# An antibody Fv against a DUF3489 domain-containing protein

The target was a DUF3489 domain-containing protein from Sphingomonadaceae, or possibly one domain of it: MDDIQQTTESVSEAPAPARPSKAAAVIKLLSRNRGATLADIMEATHWQAHSARAFLSGVRKKRELLKEARRTGETSYRLAN

The starting antibody Fv was: VH: QVQLQESGPGLVKPSETLSLTCTVSGFSVEYRALHWVRQAPGKGLEWLGVIDRNGRTQYNTPFTSRLTISVDTSKNQFSLKLSSVTAADTAVYYCAREADDAFDHWGQGTLVTVSS VL: EIVLTQSPDFQSVTPKEKVTITCRASQSVDEYLHWYQQKPDQSPKLLIKHISELESGIPSRFSGSGSGTDFTLTINSLEAEDAATYYCQQLLGSPLTFGQGTKLEIK

Computed backbone of the complex, before any changes:
């Protein structure tokens, strides 16, 4: 699974991070059948909301990202495959 | 670290309004659904209601006419008001947050006794 | 309203024994079935979410299983500190409901 932050603006593949990145943690959450909400992403990464949204935007450029409403009014996001 | 803490009067007279506040730290109340649960002495857990991140509320059926849950984002707090209380409302009251479909953090609980 | 019925209501057990607690839902709850532990004079603590997912920090002697309407919490090799009341919970239907609880005591 490609790290989205490593593929921006370059035709060459960047080296993988030295340790599991926050980006990898988010991709793992998005790969669950129930996906992840913005709040889940923010807590896993300690990112602000705008950074979490920017990351999701970047993922969507390369992969299909599905949106689903949870019963609590939250939007969850998951990778289609 | 995620923490929730209930506060409010421990003694309330019958027919008056029980009012509690849950103070939250380690996350913003804006991002999670927030619940109230109570437990009468020696009894099980009873869900009272929820306020979601859009400000919408759902209340357990017996409480629909008496219960109000509200949020104050500037103080990172949410609140419970239960009107017209009786001795049957004597219980430990918990606030809890919902994350990943489960109540992953609970306050320590506060006992409210309804008595003259 | 979805009723959750636990069995047994009470069980006195010897340390190191295997304990099973069941939860039966009056209708299917899909994967929205969770287990909580409540020790005396403490707030509930999430043990297991979505039937079988162990919460971070919970000892591996706890496990959950089941599907649809029938669910089981298992404590493999009971420890003295596991004396508590255990509750199942469903979040599929409103109102959200808890089982009536199962109290475990240590002999």
């Amino acid at each position: 699974m490609d790290d989205i932050q490593q593929t921006t603006e370059s035709v060459s593949e960047a080296p993988a991070p030295a340790r599991p990145s926050k980006a990898a943690a988010v991709i793992k959450l998005l790969s669950r059948n129930r996906g992840a909400t913005l709040a889940d992403i923010m807590e896993a990464t300690h990112w602000q909301a705008h950074s979490a949204r920017a990351f999701l935007s970047g993922v969507r450029k390369k992969r299909e990202l599905l949106k689903e409403a949870r019963r609590t009014g939250e939007t969850s996001y998951r990778l289609a495959n | 670290q995620v923490q929730l803490q209930e506060s409010g009067p421990g003694l309330v007279k019958p027919s008056e309004t029980l009012s509690l506040t849950c103070t939250v730290s380690g996350f913003s109340v804006e991002y999670r659904a927030l619940h109230w649960v109570r437990q009468a002495p020696g009894k099980g857990l009873e869900w009272l209601g929820v306020i979601d991140r859009n400000g919408r509320t759902q209340y357990n059926t017996p409480f629909t006419s008496r219960l109000t849950i509200s949020v104050d984002t500037s103080k990172n707090q949410f609140s419970l008001k239960l009107s017209s209380v009786t001795a049957a409302d004597t219980a430990v009251y918990y606030c809890a947050r919902e994350a990943d479909d489960a109540f992953d953090h609970w306050g320590q609980g506060t006992l409210v006794t309804v008595s003259s | 309203e979805i009723v959750l019925t636990q069995s047994p209501d009470f069980q006195s057990v010897t340390p190191k024994e295997k304990v099973t607690i069941t939860c039966r839902a009056s209708q299917s709850v899909d994967e929205y079935l969770h287990w909580y532990q409540q020790k005396p004079d403490q707030s509930p603590k999430l043990l297991i979410k979505h039937i079988s997912e162990l919460e971070s920090g919970i000892p591996s002697r706890f496990s959950g299983s089941g599907s649809g309407t029938d669910f089981t919490l298992t404590i493999n090799s009971l420890e003295a500190e596991d004396a508590a009341t255990y509750y199942c919970q469903q979040l599929l239907g409103s109102p959200l409901t808890f089982g009536q609880g199962t109290k475990l005591e240590i002999k």

The site mixed opposite charges. Target Ala39, Asp40, Met42 and Glu43 formed an acidic helical patch, while target Arg32 and Arg34 lay in a basic loop. A stretch of strand and loop supplied Arg70, Arg71, Thr72, Gly73 and Glu74.

Antibody residues are marked VH or VL and numbered sequentially along each chain. Nothing was measured in an assay; all structures and effects on binding were a model's predictions.

## VH CDR-H1 and CDR-H3

The first design, VH Phe27Leu in CDR-H1, was about level with the start by the score. Both phenylalanine and leucine only grazed target Glu43, suggesting that the aromatic ring added little to the interface. The mutation was not kept.

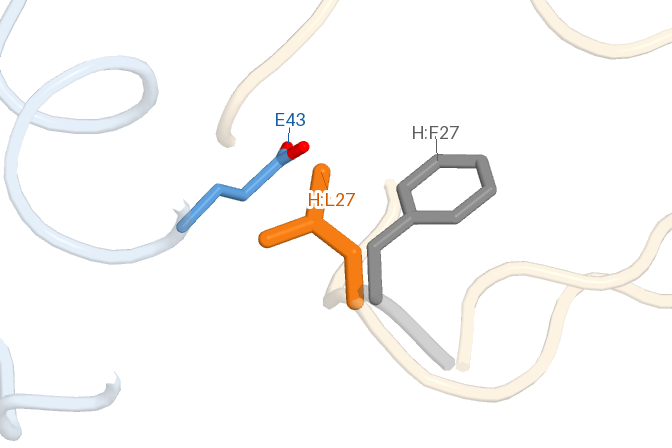
VH Phe27Leu near target Glu43, with the old side chain in gray, the new one in orange and target residues in blue. Only one of the repeated predictions is pictured each time, with dashes for its possible hydrogen bonds; the text goes by what most predictions agree on, which may be fewer bonds.

VH Asp100Glu, in CDR-H3, was inferior by the score. Glutamate preserved the salt bridges to target Arg32 and Arg34 and stayed near the like charge of target Asp40, but no longer packed against Arg34. The contacts gave no clear explanation, although the extra methylene may have placed the charge less well.

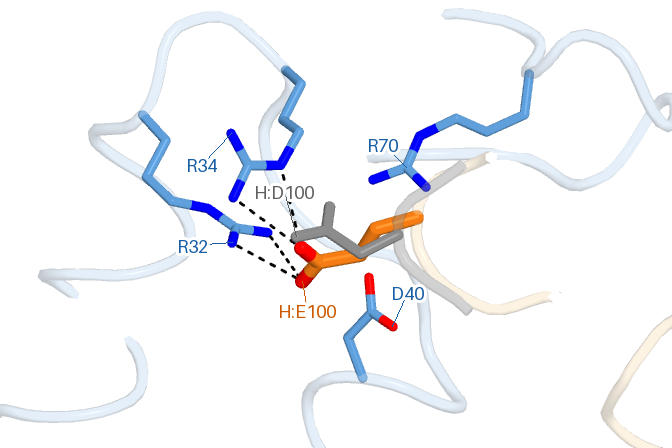
VH Asp100Glu with target Arg32, Arg34, Asp40 and Arg70.

With VH Tyr31Ile in CDR-H1, the score was essentially unchanged, and the start remained the best design so far. Tyrosine had rested against target Met42, whereas isoleucine merely brushed target Ala39 and Glu43. Elsewhere, target Arg34 gained a hydrogen bond from VL His50 and lost its packing with VH Asp100. The Met42 contact appeared dispensable.

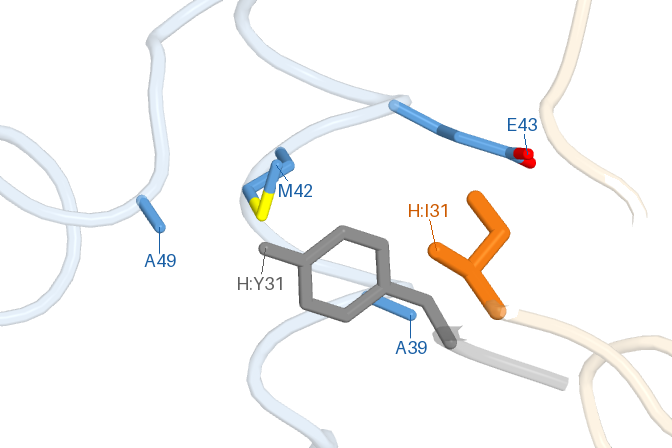
VH Tyr31Ile with target Ala39, Met42, Glu43 and Ala49.

The CDR-H3 mutation VH Asp100Asn gave an inferior design. The neutral amide hydrogen-bonded to target Arg70 but gave up the salt bridges to target Arg32 and Arg34. Arg34 picked up a salt bridge with VL Glu31 and a hydrogen bond with VL His50, apparently without making up the loss. Because asparagine is close to aspartate in size, the result pointed to the value of the negative charge.

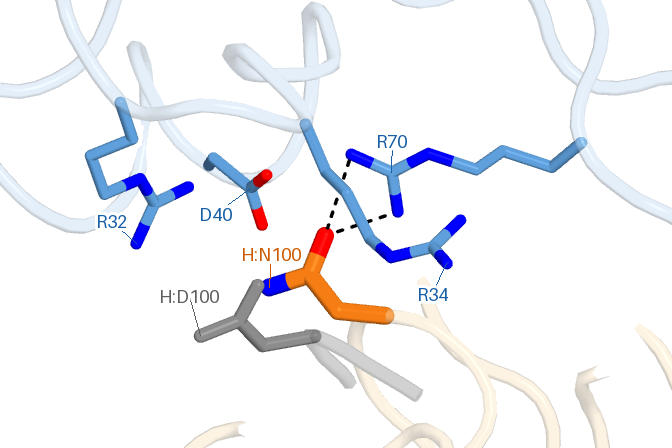
VH Asp100Asn with target Arg32, Arg34, Asp40 and Arg70.

By the score, VH Arg32Tyr in CDR-H1 was inferior to the start. The arginine had lain against target Ala39 and formed salt bridges with target Asp40, Glu43 and Glu74. Tyrosine has no charge to offer these acids, a plausible cause, but the variant could not be placed reliably enough to read its contacts.

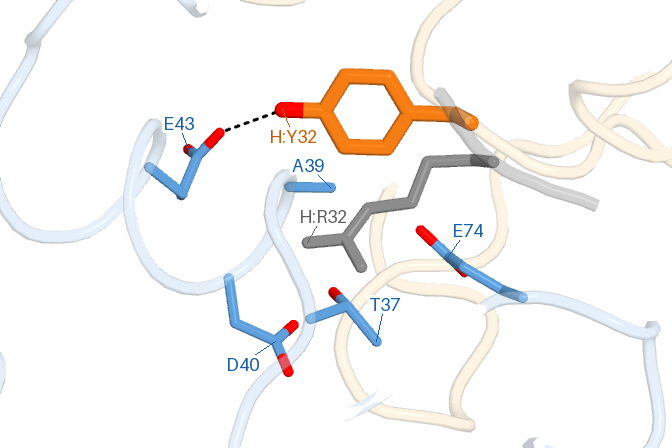
VH Arg32Tyr with target Thr37, Ala39, Asp40, Glu43 and Glu74.

VH Arg32Val, at the same position, proved inferior. The short, nonpolar valine made no consistent contact with the target, and losing the arginine's salt bridges was the likely cost. Target Arg34 again traded its packing with VH Asp100 for a hydrogen bond with VL His50.

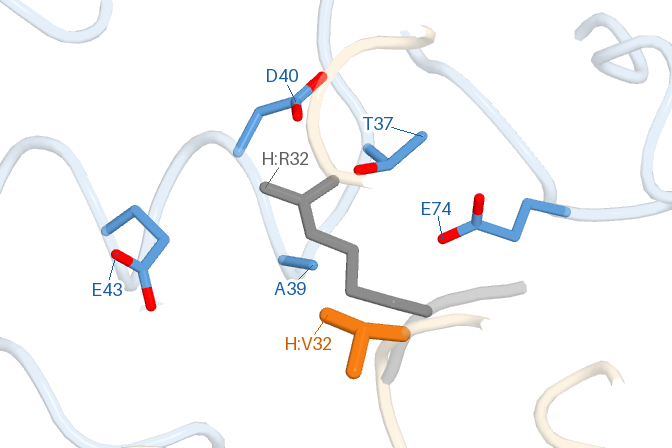
VH Arg32Val with target Thr37, Ala39, Asp40, Glu43 and Glu74.

## The target's basic loop and acidic patch

In CDR-L2, VL Glu53Asp was inferior by the score. The shorter acid retained the salt bridge to target Arg34, and VL His50 added a hydrogen bond to that arginine. The contacts did not account for the decline.

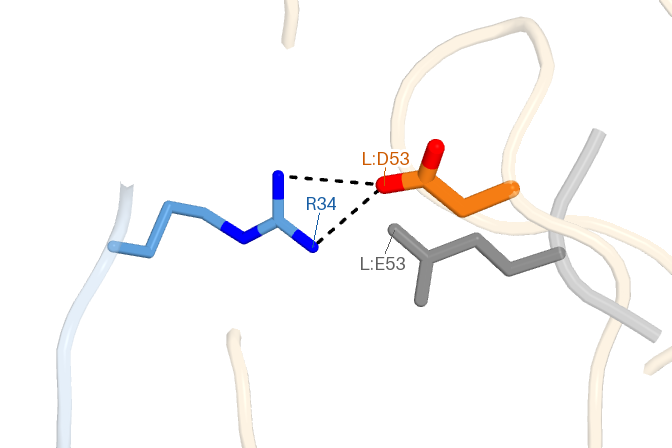
VL Glu53Asp beside target Arg34.

VH Arg32Lys in CDR-H1 was far inferior to the start, which remained the best design so far. The modelled placement was too uncertain to assign contacts to the lysine. Since the positive charge was conserved, the result suggested a need for arginine's longer reach and broad guanidinium group, which can engage several carboxylates at once.

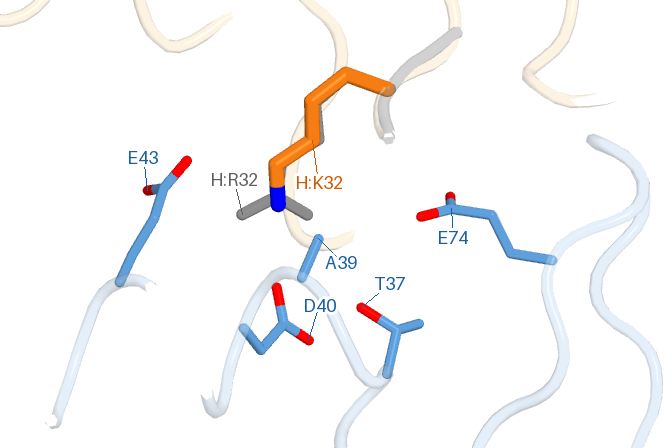
VH Arg32Lys laid onto the earlier design's pose, with target Thr37, Ala39, Asp40, Glu43 and Glu74.

## VH CDR-H2 and VL CDR-L3

The design carrying VH Arg56Tyr in CDR-H2 came out inferior by the score. Neither side chain touched the target consistently, so direct contacts offered no explanation. An effect on loop shape or overall charge was possible.

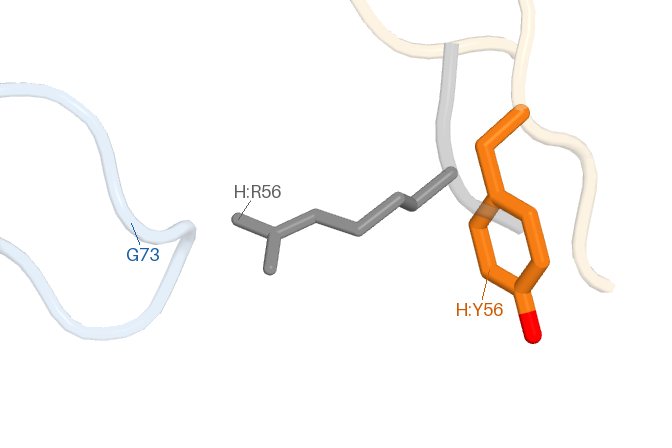
VH Arg56Tyr with target Gly73.

VL Leu91Thr in CDR-L3 was superior by the score and became the best design so far. Threonine kept the backbone hydrogen bond to target Arg71 but lacked leucine's packing against it. Elsewhere, VH Arg53 gained a backbone-to-backbone hydrogen bond with target Thr72, and VH Glu98 settled against the same threonine, while VH Asp100 stopped packing against target Arg34. The smaller, more polar side chain may have let this stretch of the target sit closer to VH. Later designs carried the mutation.

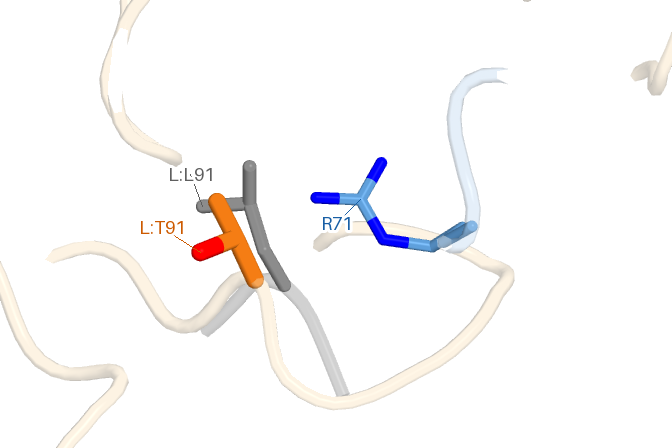
VL Leu91Thr beside target Arg71.

Adding VL Leu96Tyr, also in CDR-L3, made the design inferior. Leucine had packed against target Arg71, and tyrosine hydrogen-bonded to it instead. VH Glu98 lost both its salt bridge to that arginine and its contact with target Thr72, although VH Asp100 regained its packing with target Arg34. The bulky ring seemed to gain its hydrogen bond at the expense of a more valuable charge pair.

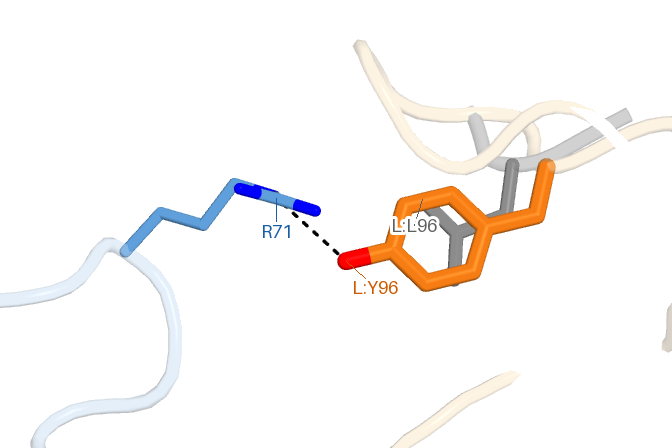
VL Leu96Tyr beside target Arg71.

VH Asp52Phe in CDR-H2 was inferior to the best design so far. Both side chains lay against target Thr72, but with phenylalanine, VH Arg53 lost its backbone hydrogen bond to Thr72 and its packing with target Gly73. VH Glu98 also lost its Thr72 contact, while VH Asp100 again packed against target Arg34. The larger ring probably disturbed the fit of its neighbors.

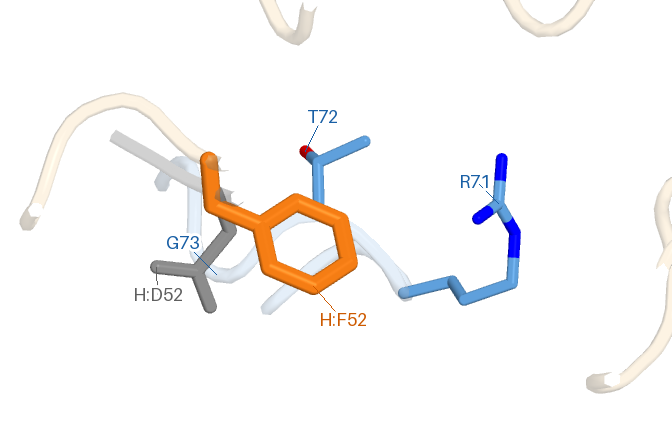
VH Asp52Phe with target Arg71, Thr72 and Gly73.

## Around target Glu43 and Glu74

The CDR-H1 mutation VH Arg32Lys, now alongside VL Thr91, was far inferior by the score. Of arginine's contacts, lysine kept only the salt bridge to target Glu43, and the antibody shifted on the target. Target Thr72 lost its packing with VH Ala33 and Asp52 and its backbone hydrogen bond with VH Arg53. New salt bridges, from VH Arg53 to target Glu74 and from VL Glu31 to target Arg34, evidently did not compensate. VH Arg32 thus appeared to help set the orientation of the whole Fv.

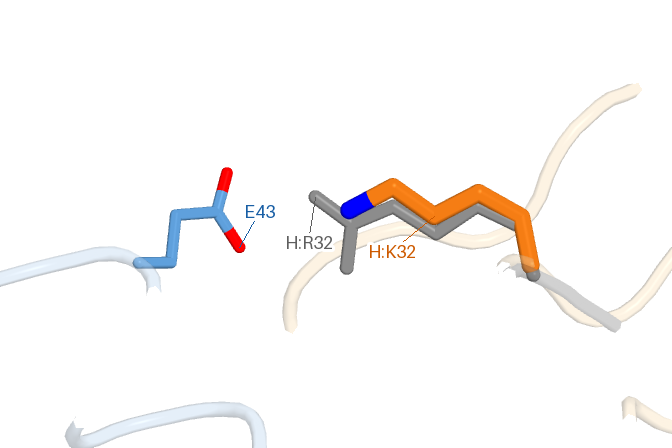
VH Arg32Lys with target Glu43, the old binder laid onto the new pose.

In CDR-H2, VH Arg53Lys was superior by the score and joined VL Leu91Thr in the best design so far. Like arginine, lysine made the backbone-to-backbone hydrogen bond with target Thr72 and lay against target Gly73 and Glu74. The contacts therefore left the gain unexplained. Unlike VH Arg32, however, this arginine had no salt bridges to lose, which may be why the same exchange was tolerated here.

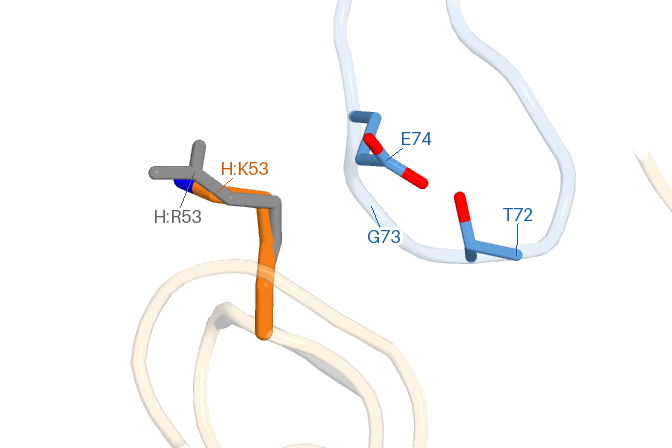
VH Arg53Lys with target Thr72, Gly73 and Glu74.

## VL CDR-L2 and VH CDR-H3

VL Ser52Asn in CDR-L2 left the score about where it had been and was not carried forward. Neither small polar residue had a lasting contact with the target, as might be expected of a position outside the interface.

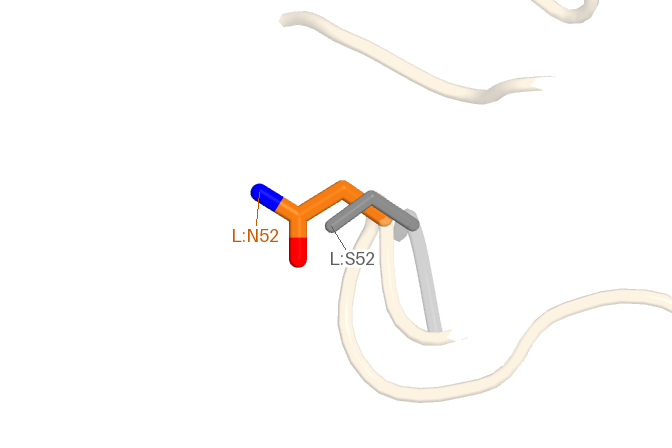
VL Ser52Asn, with no target residue near enough to be drawn.

VH Glu98Gln in CDR-H3 produced a design far inferior by the score. Glutamine still packed against target Thr72 and added a hydrogen bond to it, but the salt bridge to target Arg71 was gone. That arginine gained a backbone hydrogen bond from VL Leu92. Meanwhile, VH Arg32 lost its salt bridge to target Glu74, and VH Lys53 lost its contacts with target Thr72 and Gly73. With side-chain size nearly unchanged, the missing charge was the likely origin of these wider losses.

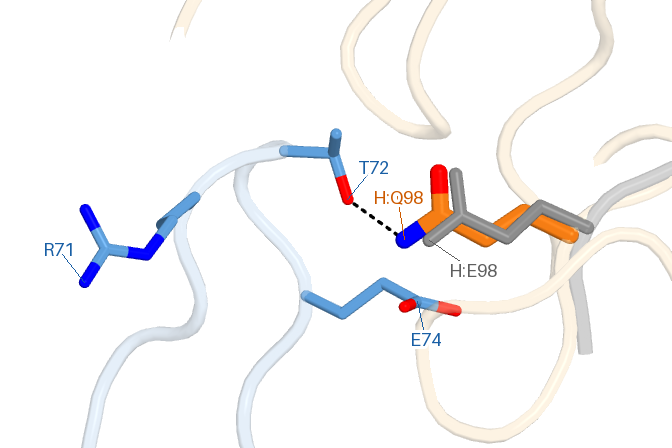
VH Glu98Gln with target Arg71, Thr72 and Glu74.

## The whole interface

The best design overall combined VL Leu91Thr and VH Arg53Lys. It was far superior to the start by the score, and its interface was predicted with moderate confidence.

Its sequence was: VH: QVQLQESGPGLVKPSETLSLTCTVSGFSVEYRALHWVRQAPGKGLEWLGVIDKNGRTQYNTPFTSRLTISVDTSKNQFSLKLSSVTAADTAVYYCAREADDAFDHWGQGTLVTVSS VL: EIVLTQSPDFQSVTPKEKVTITCRASQSVDEYLHWYQQKPDQSPKLLIKHISELESGIPSRFSGSGSGTDFTLTINSLEAEDAATYYCQQTLGSPLTFGQGTKLEIK

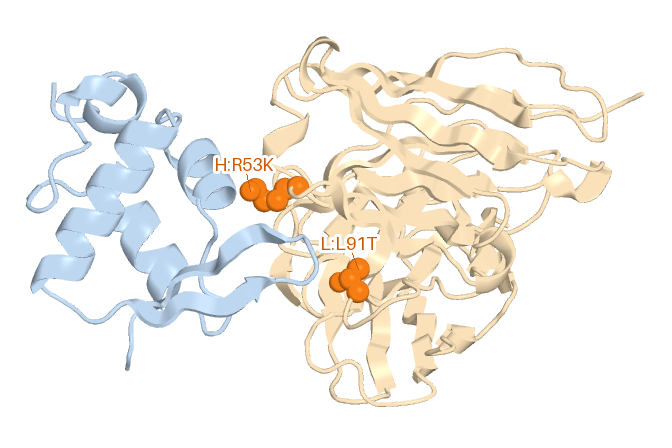
The final complex, with the target in pale blue, the binder in pale orange and the side chains that differ from the start as orange spheres.

The predictions favored a binder that matched the target's charges with side chains of the right shape. VH position 32 called for arginine, spanning target Asp40, Glu43 and Glu74, and VH position 98 for glutamate, facing target Arg71. Aspartate was preferred at VH position 100, where it finally paired with target Arg32, Arg34 and Arg70, and glutamate at VL position 53, opposite target Arg34. Salt bridges from VH Arg97 to target Glu43 and from VH Asp101 to target Arg70 were also modelled but never probed.

Along target Arg71 to Glu74, the predictions favored threonine at VL position 91 and lysine at VH position 53, with the backbone hydrogen bond to target Thr72 intact. VH positions 27 and 31 and VL position 52 tolerated the substitutions tried. The predictions argued against the aromatic replacements of VH Asp52, VH Arg56 and VL Leu96, against turning paired acids into amides, and against assuming that a salt-bridging residue can be swapped for another of the same charge.